The target is a DUF4476 domain-containing protein from Bacteroidota.

Target sequence: MKRLTSLLLLVLIWSACQPEGHPKGWQPLDLLPYGAPLTIMAPPGAEVKQGRMNSNLFKDVIIKGGDDYNVQLFIATALTNDIARLKNEQLSIVKRNRYFRRVVREDAAGFIYQMMIDSLPSYGFRFVKIQGDGEYTFQTGMGNIFTQEEAQLMYEAVK

Starting binder sequence: REFRFRIRKIRKGPDYRIYRFEIRDEDSGRSATANAYIEGDDDAPERLIELFRLFVSRFIALVNQ

The predicted pose of the binder on its target:
Amino acid sequence: MKRLTSLLLLVLIWSACQPEGHPKGWQPLDLLPYGAPLTIMAPPGAEVKQGRMNSNLFKDVIIKGGDDYNVQLFIATALTNDIARLKNEQLSIVKRNRYFRRVVREDAAGFIYQMMIDSLPSYGFRFVKIQGDGEYTFQTGMGNIFTQEEAQLMYEAVK
Amino acid sequence: REFRFRIRKIRKGPDYRIYRFEIRDEDSGRSATANAYIEGDDDAPERLIELFRLFVSRFIALVNQ
Repeated sequence: MKRLTSLLLLVLIWSACQPEGHPKGWQPLDLLPYGAPLTIMAPPGAEVKQGRMNSNLFKDVIIKGGDDYNVQLFIATALTNDIARLKNEQLSIVKRNRYFRRVVREDAAGFIYQMMIDSLPSYGFRFVKIQGDGEYTFQTGMGNIFTQEEAQLMYEAVK
Repeated sequence: REFRFRIRKIRKGPDYRIYRFEIRDEDSGRSATANAYIEGDDDAPERLIELFRLFVSRFIALVNQ
């Protein structure tokens, strides 16, 4: 009796400690061909497109996977190793948007936030990485309205 | 410290606009430009402003390095 109870408890603990998953069929996407030495999770058949800005300060690309996945990546030379500073700079930008409502989740390197456009909620995220001499900022792509669950799945996919 | 900036619409397509961002640090004479693509949406000035703020934030970080 006690040994079976202990085994069930171990199984429950093990299940509770599993990381948050992604939808079945999402697969690794290597971003090295696009200038980022990073791998993210994306839907099968996801496309990497030229981003919304063309600048000598940074490069951006858009990763699209149907209506539920639109991730924007900014690629720049790292100017600091201070991840918390970079995340807080992104948070400041997001908070100055007139539709910003609240932060839903905040971590050391990223966050998820809610916007309210009229009566319609929309969710986005920002996540920052430093790797080598590069600074990489992931965010929800512009032009889509995402639910909290959709934003959360994309956030976990770029971690 | 004094920065000058300019935002211009340089192209109008059927379902998009292209804007040019320009910024200059008057103290150092350093400058930067960017072209920003905005999909056609009459109620999207916040997308333009957000892209501009990202551009400005990056330039300020560079000149303060």

All structures and binding effects described here are computed predictions, not experimental measurements.

## Round 1: Position 46

The binder substitution p.Glu46Ile is predicted to impair binding and is discarded. Glu46, on the binder's helix, rests against target Arg98 and Tyr99 and forms a salt bridge with Arg98. Isoleucine cannot pair with that charge, a plausible cause, although the variant has no reliable pose to confirm it.

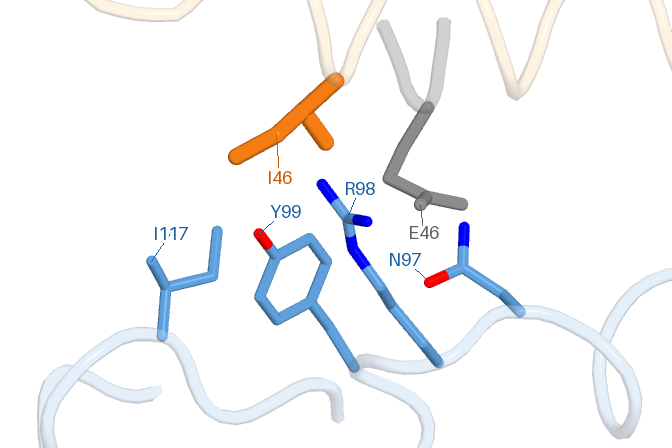
p.Glu46Ile near target Arg98 and Tyr99, with the old side chain gray, the new one orange and target residues blue. Each close-up shows one of several predicted models, with close polar atoms joined by dashes; the text counts only contacts that most of the models share.

## Round 2: Positions 39, 50, 62 and 65

With p.Glu39Met, p.Glu50Leu, p.Leu62Met and p.Gln65Ile, computed binding goes down, so none is kept. The two glutamates form salt bridges with target Arg52 and Arg126, respectively, which hydrophobic side chains cannot do. The other two positions lie by target Leu79. The variant's placement is uncertain, and no single substitution can be blamed.

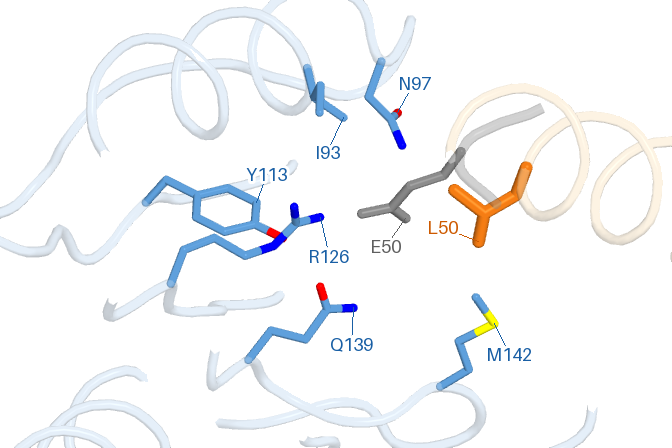
p.Glu50Leu beside target Ile93, Arg126 and Met142.

## Round 3: Positions 34, 39 and 57

Combining p.Ala34Lys, p.Glu39Leu and p.Ser57Arg is predicted to impair binding, and the set is dropped. Ala34, on the binder's third strand, sits against target Ser55, where lysine may not fit. Leu39 gives up the charge pairing with target Arg52, while Ser57 only grazes target Ile93. No dependable pose emerges.

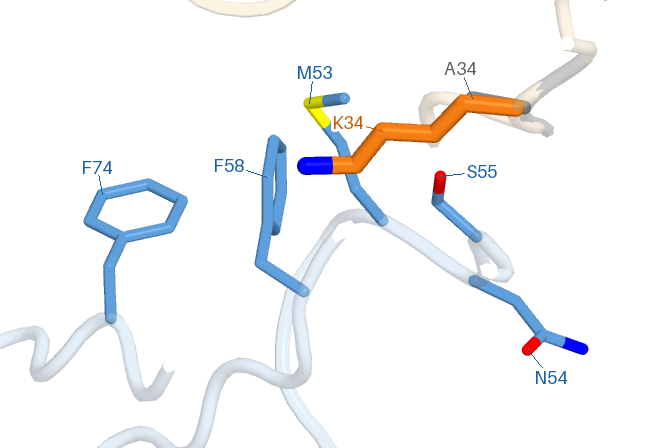
p.Ala34Lys, laid onto the earlier design's pose, near target Met53, Asn54 and Ser55.

## Round 4: Positions 32, 35, 62 and 65

Computed binding falls with p.Ala32His, p.Asn35Asp, p.Leu62Ala and p.Gln65Ser, which are set aside. Histidine adds bulk against target Leu57, and Ala62 offers target Leu79 less hydrophobic surface. Asn35 bonds to target Asn54 through backbone atoms, which aspartate also has. With the complex poorly defined, the cause stays open.

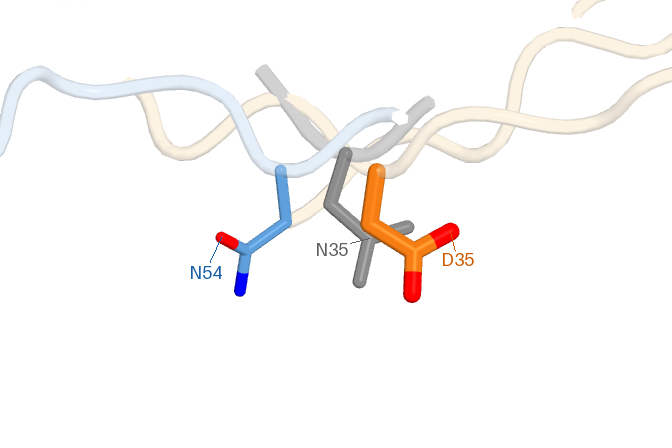
p.Asn35Asp next to target Asn54.

## Round 5: Position 34

On its own, p.Ala34Thr is predicted to impair binding and is not retained. The model cannot place this variant convincingly. Threonine is only modestly larger than alanine, which suggests little spare room where the binder's strand meets target Ser55.

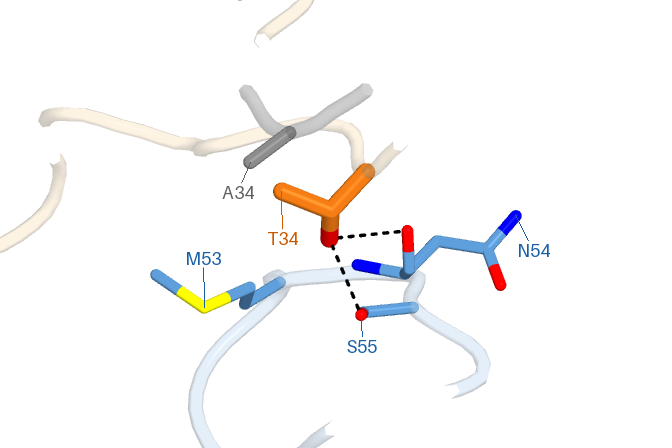
p.Ala34Thr beside target Met53, Asn54 and Ser55.

## Round 6: Positions 47 and 54

The pair p.Arg47Lys and p.Leu54Val leaves computed binding about the same, so the starting sequence remains the best design so far. Lysine touches target Met142, as arginine does. Valine keeps leucine's contact with target Phe74 but exchanges Ile93 for Met53 and Phe58, and binder Glu50 gains a hydrogen bond to target Gln139. These conservative substitutions seem to rearrange contacts without net benefit.

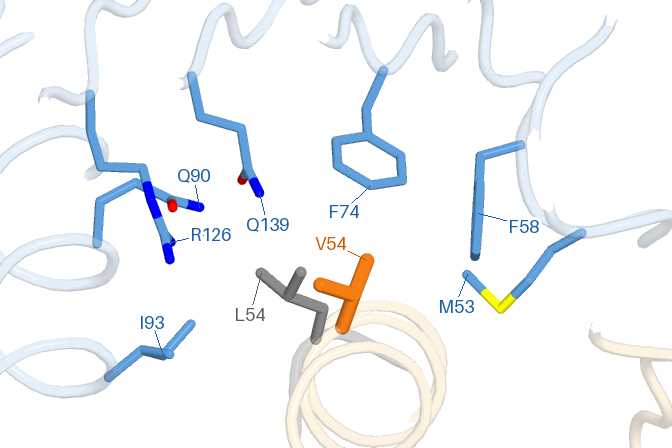
p.Leu54Val among target Met53, Phe58, Phe74 and Ile93.

## Round 7: Position 33

Predicted binding is essentially unchanged by p.Thr33His, which is not adopted. Histidine preserves the backbone hydrogen bond to target Ser55 and adds hydrogen bonding and packing with target Asn56. The contacts do not explain why these additions bring no gain.

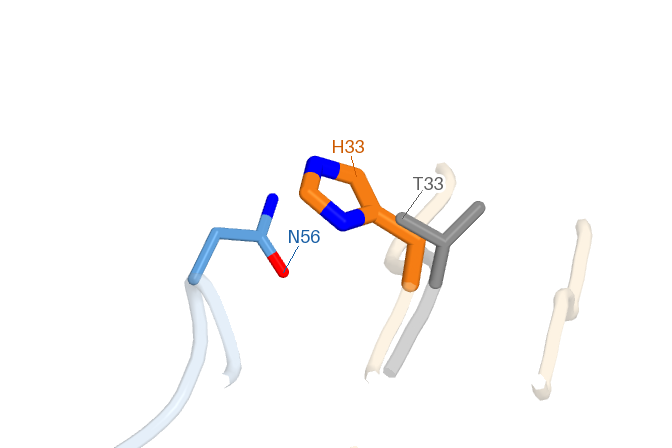
p.Thr33His next to target Asn56.

## Round 8: Positions 46, 50 and 53

Together, p.Glu46Tyr, p.Glu50Trp and p.Arg53Gln send computed binding down and are rejected. Glutamine removes a positive charge near target Arg96, which could help, but the aromatic rings replace the salt-bridge partners of target Arg98 and Arg126. Lost charge pairing or crowding may dominate; the pose is too uncertain to tell.

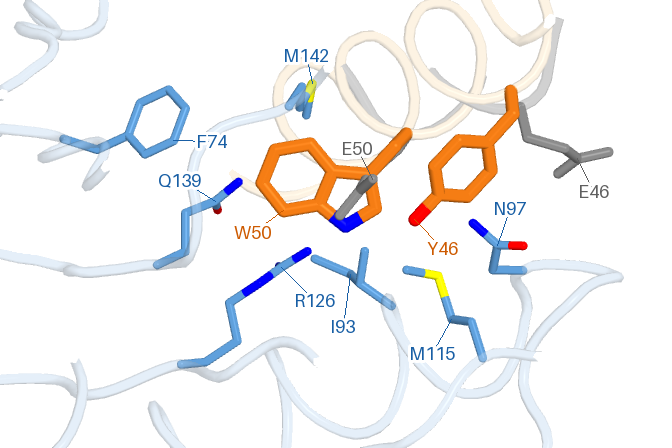
p.Glu50Trp and p.Glu46Tyr, laid onto the earlier design's pose, near target Asn97, Arg126 and Met142.

## Round 9: Positions 37 and 51

Introducing p.Tyr37Trp and p.Leu51Pro is predicted to impair binding, and neither stays. Tyr37 lies against target Arg52 and pairs with its backbone, while Leu51 contacts target Met53 and Met142. Proline lacks the amide hydrogen that a helix needs, making it the likelier culprit, though it is not tested alone and no trustworthy pose results.

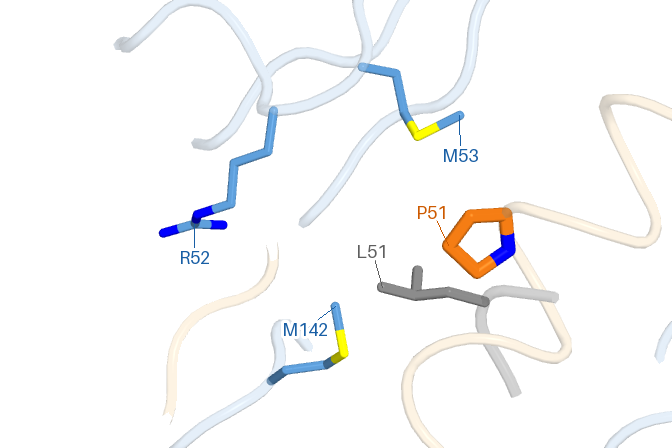
p.Leu51Pro near target Arg52, Met53 and Met142.

## Round 10: Positions 36, 46, 47 and 58

Computed binding drops with p.Ala36Glu, p.Glu46Gln, p.Arg47Leu and p.Arg58Gln, so all are discarded. Arg58 lies against target Leu57, Phe58 and Leu79, bonds to the Thr77 backbone and pairs with Glu135. Glutamine is shorter and neutral. Binder position 46 also loses its charge, and position 36 acquires one near target Met53. Any of these could matter, and the binding mode is unresolved.

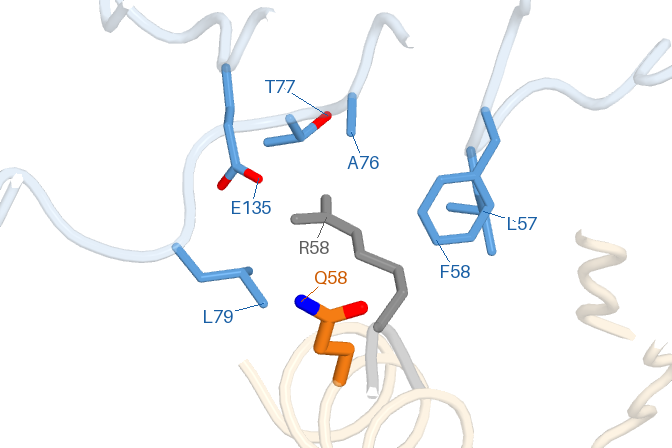
p.Arg58Gln among target Leu57, Phe58, Thr77, Leu79 and Glu135.

## Round 11: Positions 32, 34 and 39

The set p.Ala32Arg, p.Ala34Val and p.Glu39Pro is predicted to impair binding and is left behind. Larger residues replace the alanines facing target Leu57 and Ser55, and proline cannot form the salt bridge with target Arg52. Although the pose is unreliable, valine resembles threonine in shape, so crowding at binder position 34 could suffice.

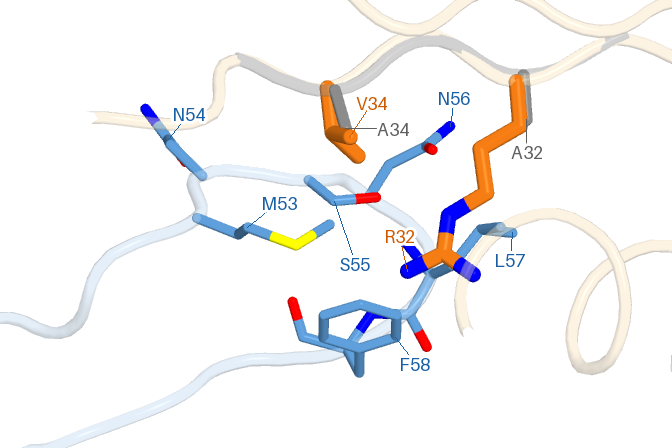
p.Ala32Arg and p.Ala34Val, laid onto the earlier design's pose, along target Ser55, Asn56 and Leu57.

## Round 12: Position 47

With p.Arg47Asn, computed binding goes up sharply, making this the best design so far. Asparagine still touches target Met142, and the gains appear elsewhere: binder Glu46 and Glu50 reach target Asn97, and binder Arg58 bonds to the backbone of target Leu57. A short, neutral, polar side chain may let the helix settle better, but the local contact does not explain so large an effect.

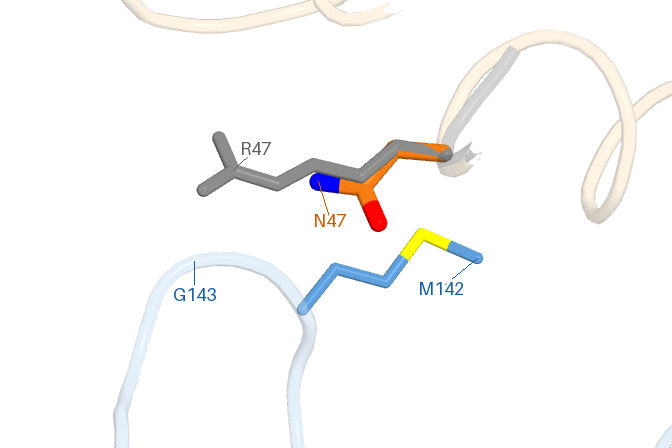
p.Arg47Asn beside target Met142 and Gly143.

## Round 13: Position 34

Adding p.Ala34His is predicted to impair binding severely, so alanine stays. No credible pose is found. Like lysine, threonine and valine, histidine probably needs more space than target Ser55 allows.

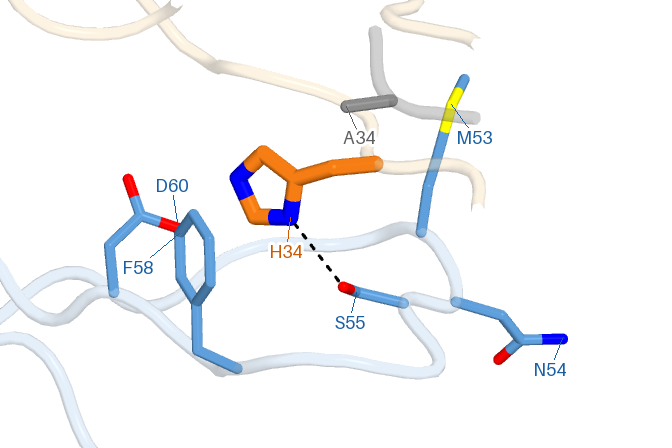
p.Ala34His near target Asn54, Ser55 and Phe58.

## Round 14: Positions 35, 54 and 57

The combination of p.Asn35Asp, p.Leu54Arg and p.Ser57Asn is predicted to improve binding, and all three carry forward. Arg54 keeps the contact with target Phe74, gives up Ile93 and hydrogen-bonds to Gln90 and Gln139, despite the like charge of nearby Arg126. Its long stem and polar tip seem suited to this mixed surface, though its contribution is not isolated. Asp35 preserves the backbone pairing with target Asn54, and Asn57 still only brushes target Ile93. Hydrogen bonds to target Ser55, Arg96 and Asn97 are lost.

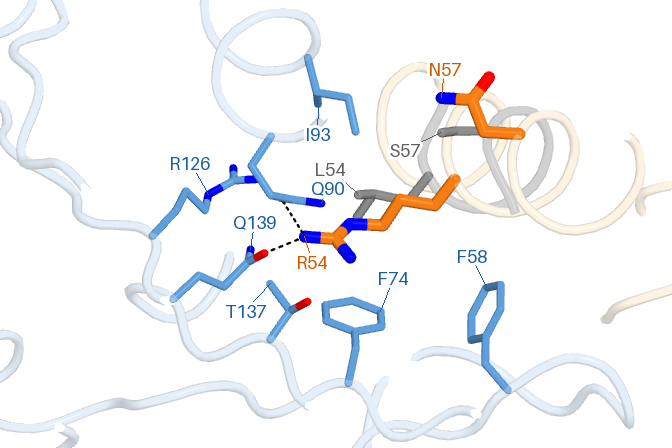
p.Leu54Arg and p.Ser57Asn, with target Phe74, Gln90, Ile93, Arg126 and Gln139.

## Round 15: Positions 39 and 50

Computed binding goes up with p.Glu39Pro and p.Glu50Asp, and both join the best design so far. Pro39 still rests on target Arg52, while binder Asp42 takes over the salt bridge. Asp50 retains its pairing with target Arg126 and its contacts with Ile93 and Met142. Binder Arg53 and Phe55 gain contacts with target Ile93 and Phe58, respectively, perhaps reflecting a closer fit. Proline's success in this pair hints that it was not the problem in round 11.

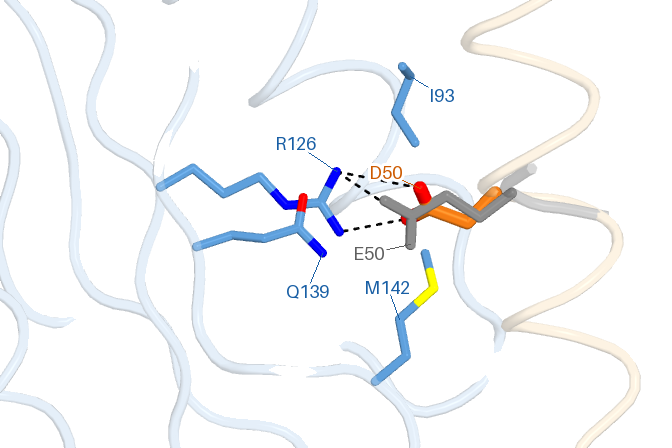
p.Glu50Asp beside target Ile93, Arg126 and Met142.

## Round 16: Positions 36 and 61

A steep fall in computed binding follows p.Ala36Trp and p.Ala61Phe, and both are rejected. The alanines scarcely reach the target, whereas Trp36 presses on target Arg52 and Met53, and Phe61 on Leu79, Thr80 and Arg85. However, binder Phe21, Asp50 and Leu51 lose contacts with target Met53, Met142 and Arg52, respectively. The rings may wedge the existing interface apart.

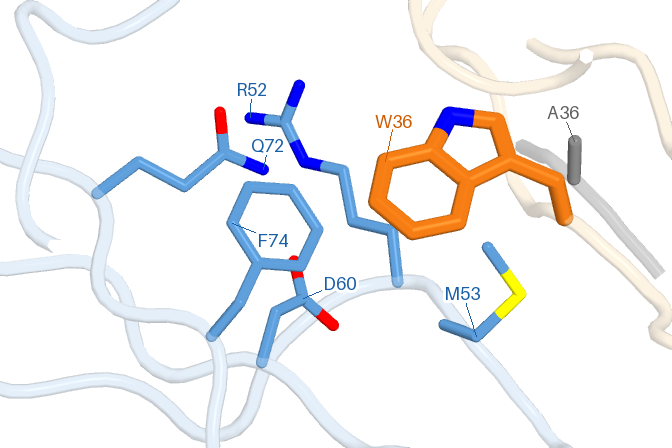
p.Ala36Trp near target Arg52, Met53 and Phe74.

## Round 17: Positions 42, 54 and 62

With p.Asp42Pro, p.Arg54Gln and p.Leu62Glu, computed binding holds roughly steady, and the best design so far stands. Gln54 keeps the hydrogen bonds to target Gln90 and Gln139 without a like charge near Arg126, but loses Phe58. Pro42 gives up the salt bridge with target Arg52, and Glu62 makes only glancing contact with target Leu57 and Leu79. New contacts with target Ser55, Met142 and Gly143 may offset the losses.

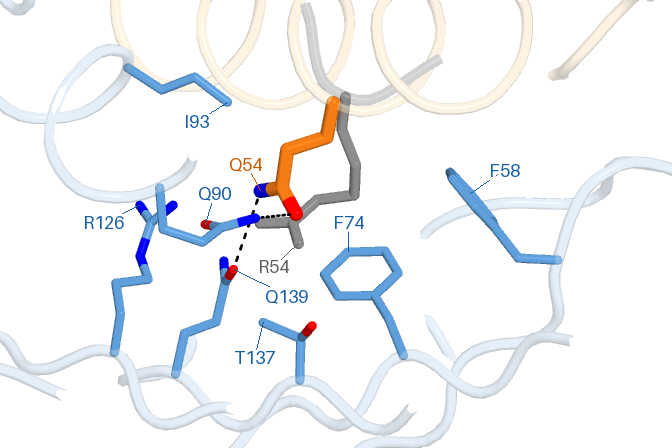
p.Arg54Gln among target Phe74, Gln90, Arg126 and Gln139.

## Round 18: Positions 26, 32, 42 and 48

Together, p.Glu26Leu, p.Ala32Thr, p.Asp42Pro and p.Leu48Ala are predicted to improve binding, and all are kept. Thr32 maintains the contact with target Leu57 and adds a hydrogen bond to Asn56. Binder positions 26 and 48 have no lasting target contact before or after. Pro42 loses the salt bridge with target Arg52 but may reshape its loop: binder Ile38 and Pro39 now meet target Met142, and binder Asp43 meets target Tyr99. Some other packing on target Arg52 and Met142 disappears, and the credit cannot be divided.

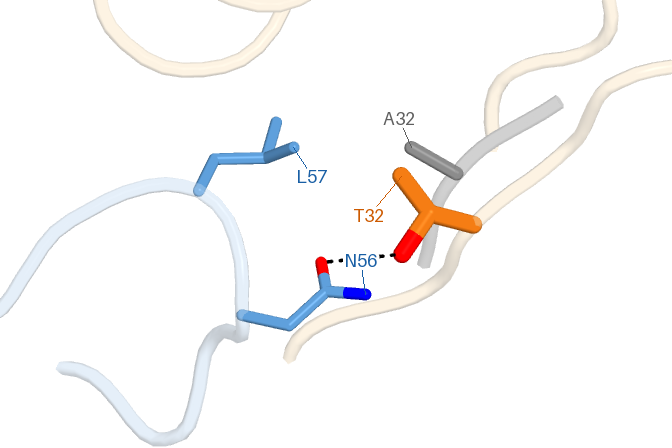
p.Ala32Thr beside target Asn56 and Leu57.

## What the predictions favor

The round 18 design is the best overall, with a confidently modelled interface and far better predicted binding than the start.

Final binder sequence: REFRFRIRKIRKGPDYRIYRFEIRDLDSGRSTTADAYIPGDPDAPENAIDLFRRFVNRFIALVNQ

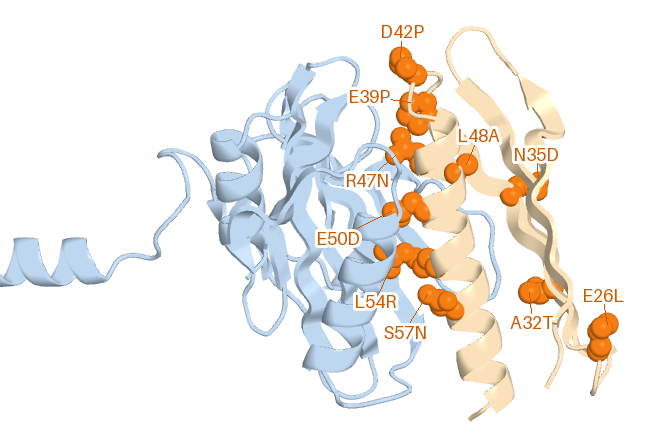
The final complex, with the target pale blue, the binder pale orange and side chains that differ from the start as orange spheres.

The predictions favor a binder strand that pairs with the backbone of target Arg52 and Asn54 through positions 37 and 35. Beside it, they favor alanine at 34, a small residue at 36 and, less certainly, threonine at 32 and proline at 39.

On the binder's helix, they favor glutamate at 46 near target Arg98, an acid at 50 facing target Arg126, and asparagine at 47, the only gain traced to a single substitution. Position 54 appears to suit a long side chain that covers target Phe74 and hydrogen-bonds to Gln90 and Gln139. Binder Phe21, Leu51, Phe55, Phe59 and Leu62 supply hydrophobic cover for target Met53, Leu57, Phe74, Leu79 and Met142, while binder Arg58 combines packing with bonds to the target backbone.

The predictions argue against enlarging binder position 34 or removing the acid at 46. Combined substitutions also caution against losing the acid at 50, proline at 51, and paired aromatic rings at 36 and 61, where added contacts come with weaker predicted binding.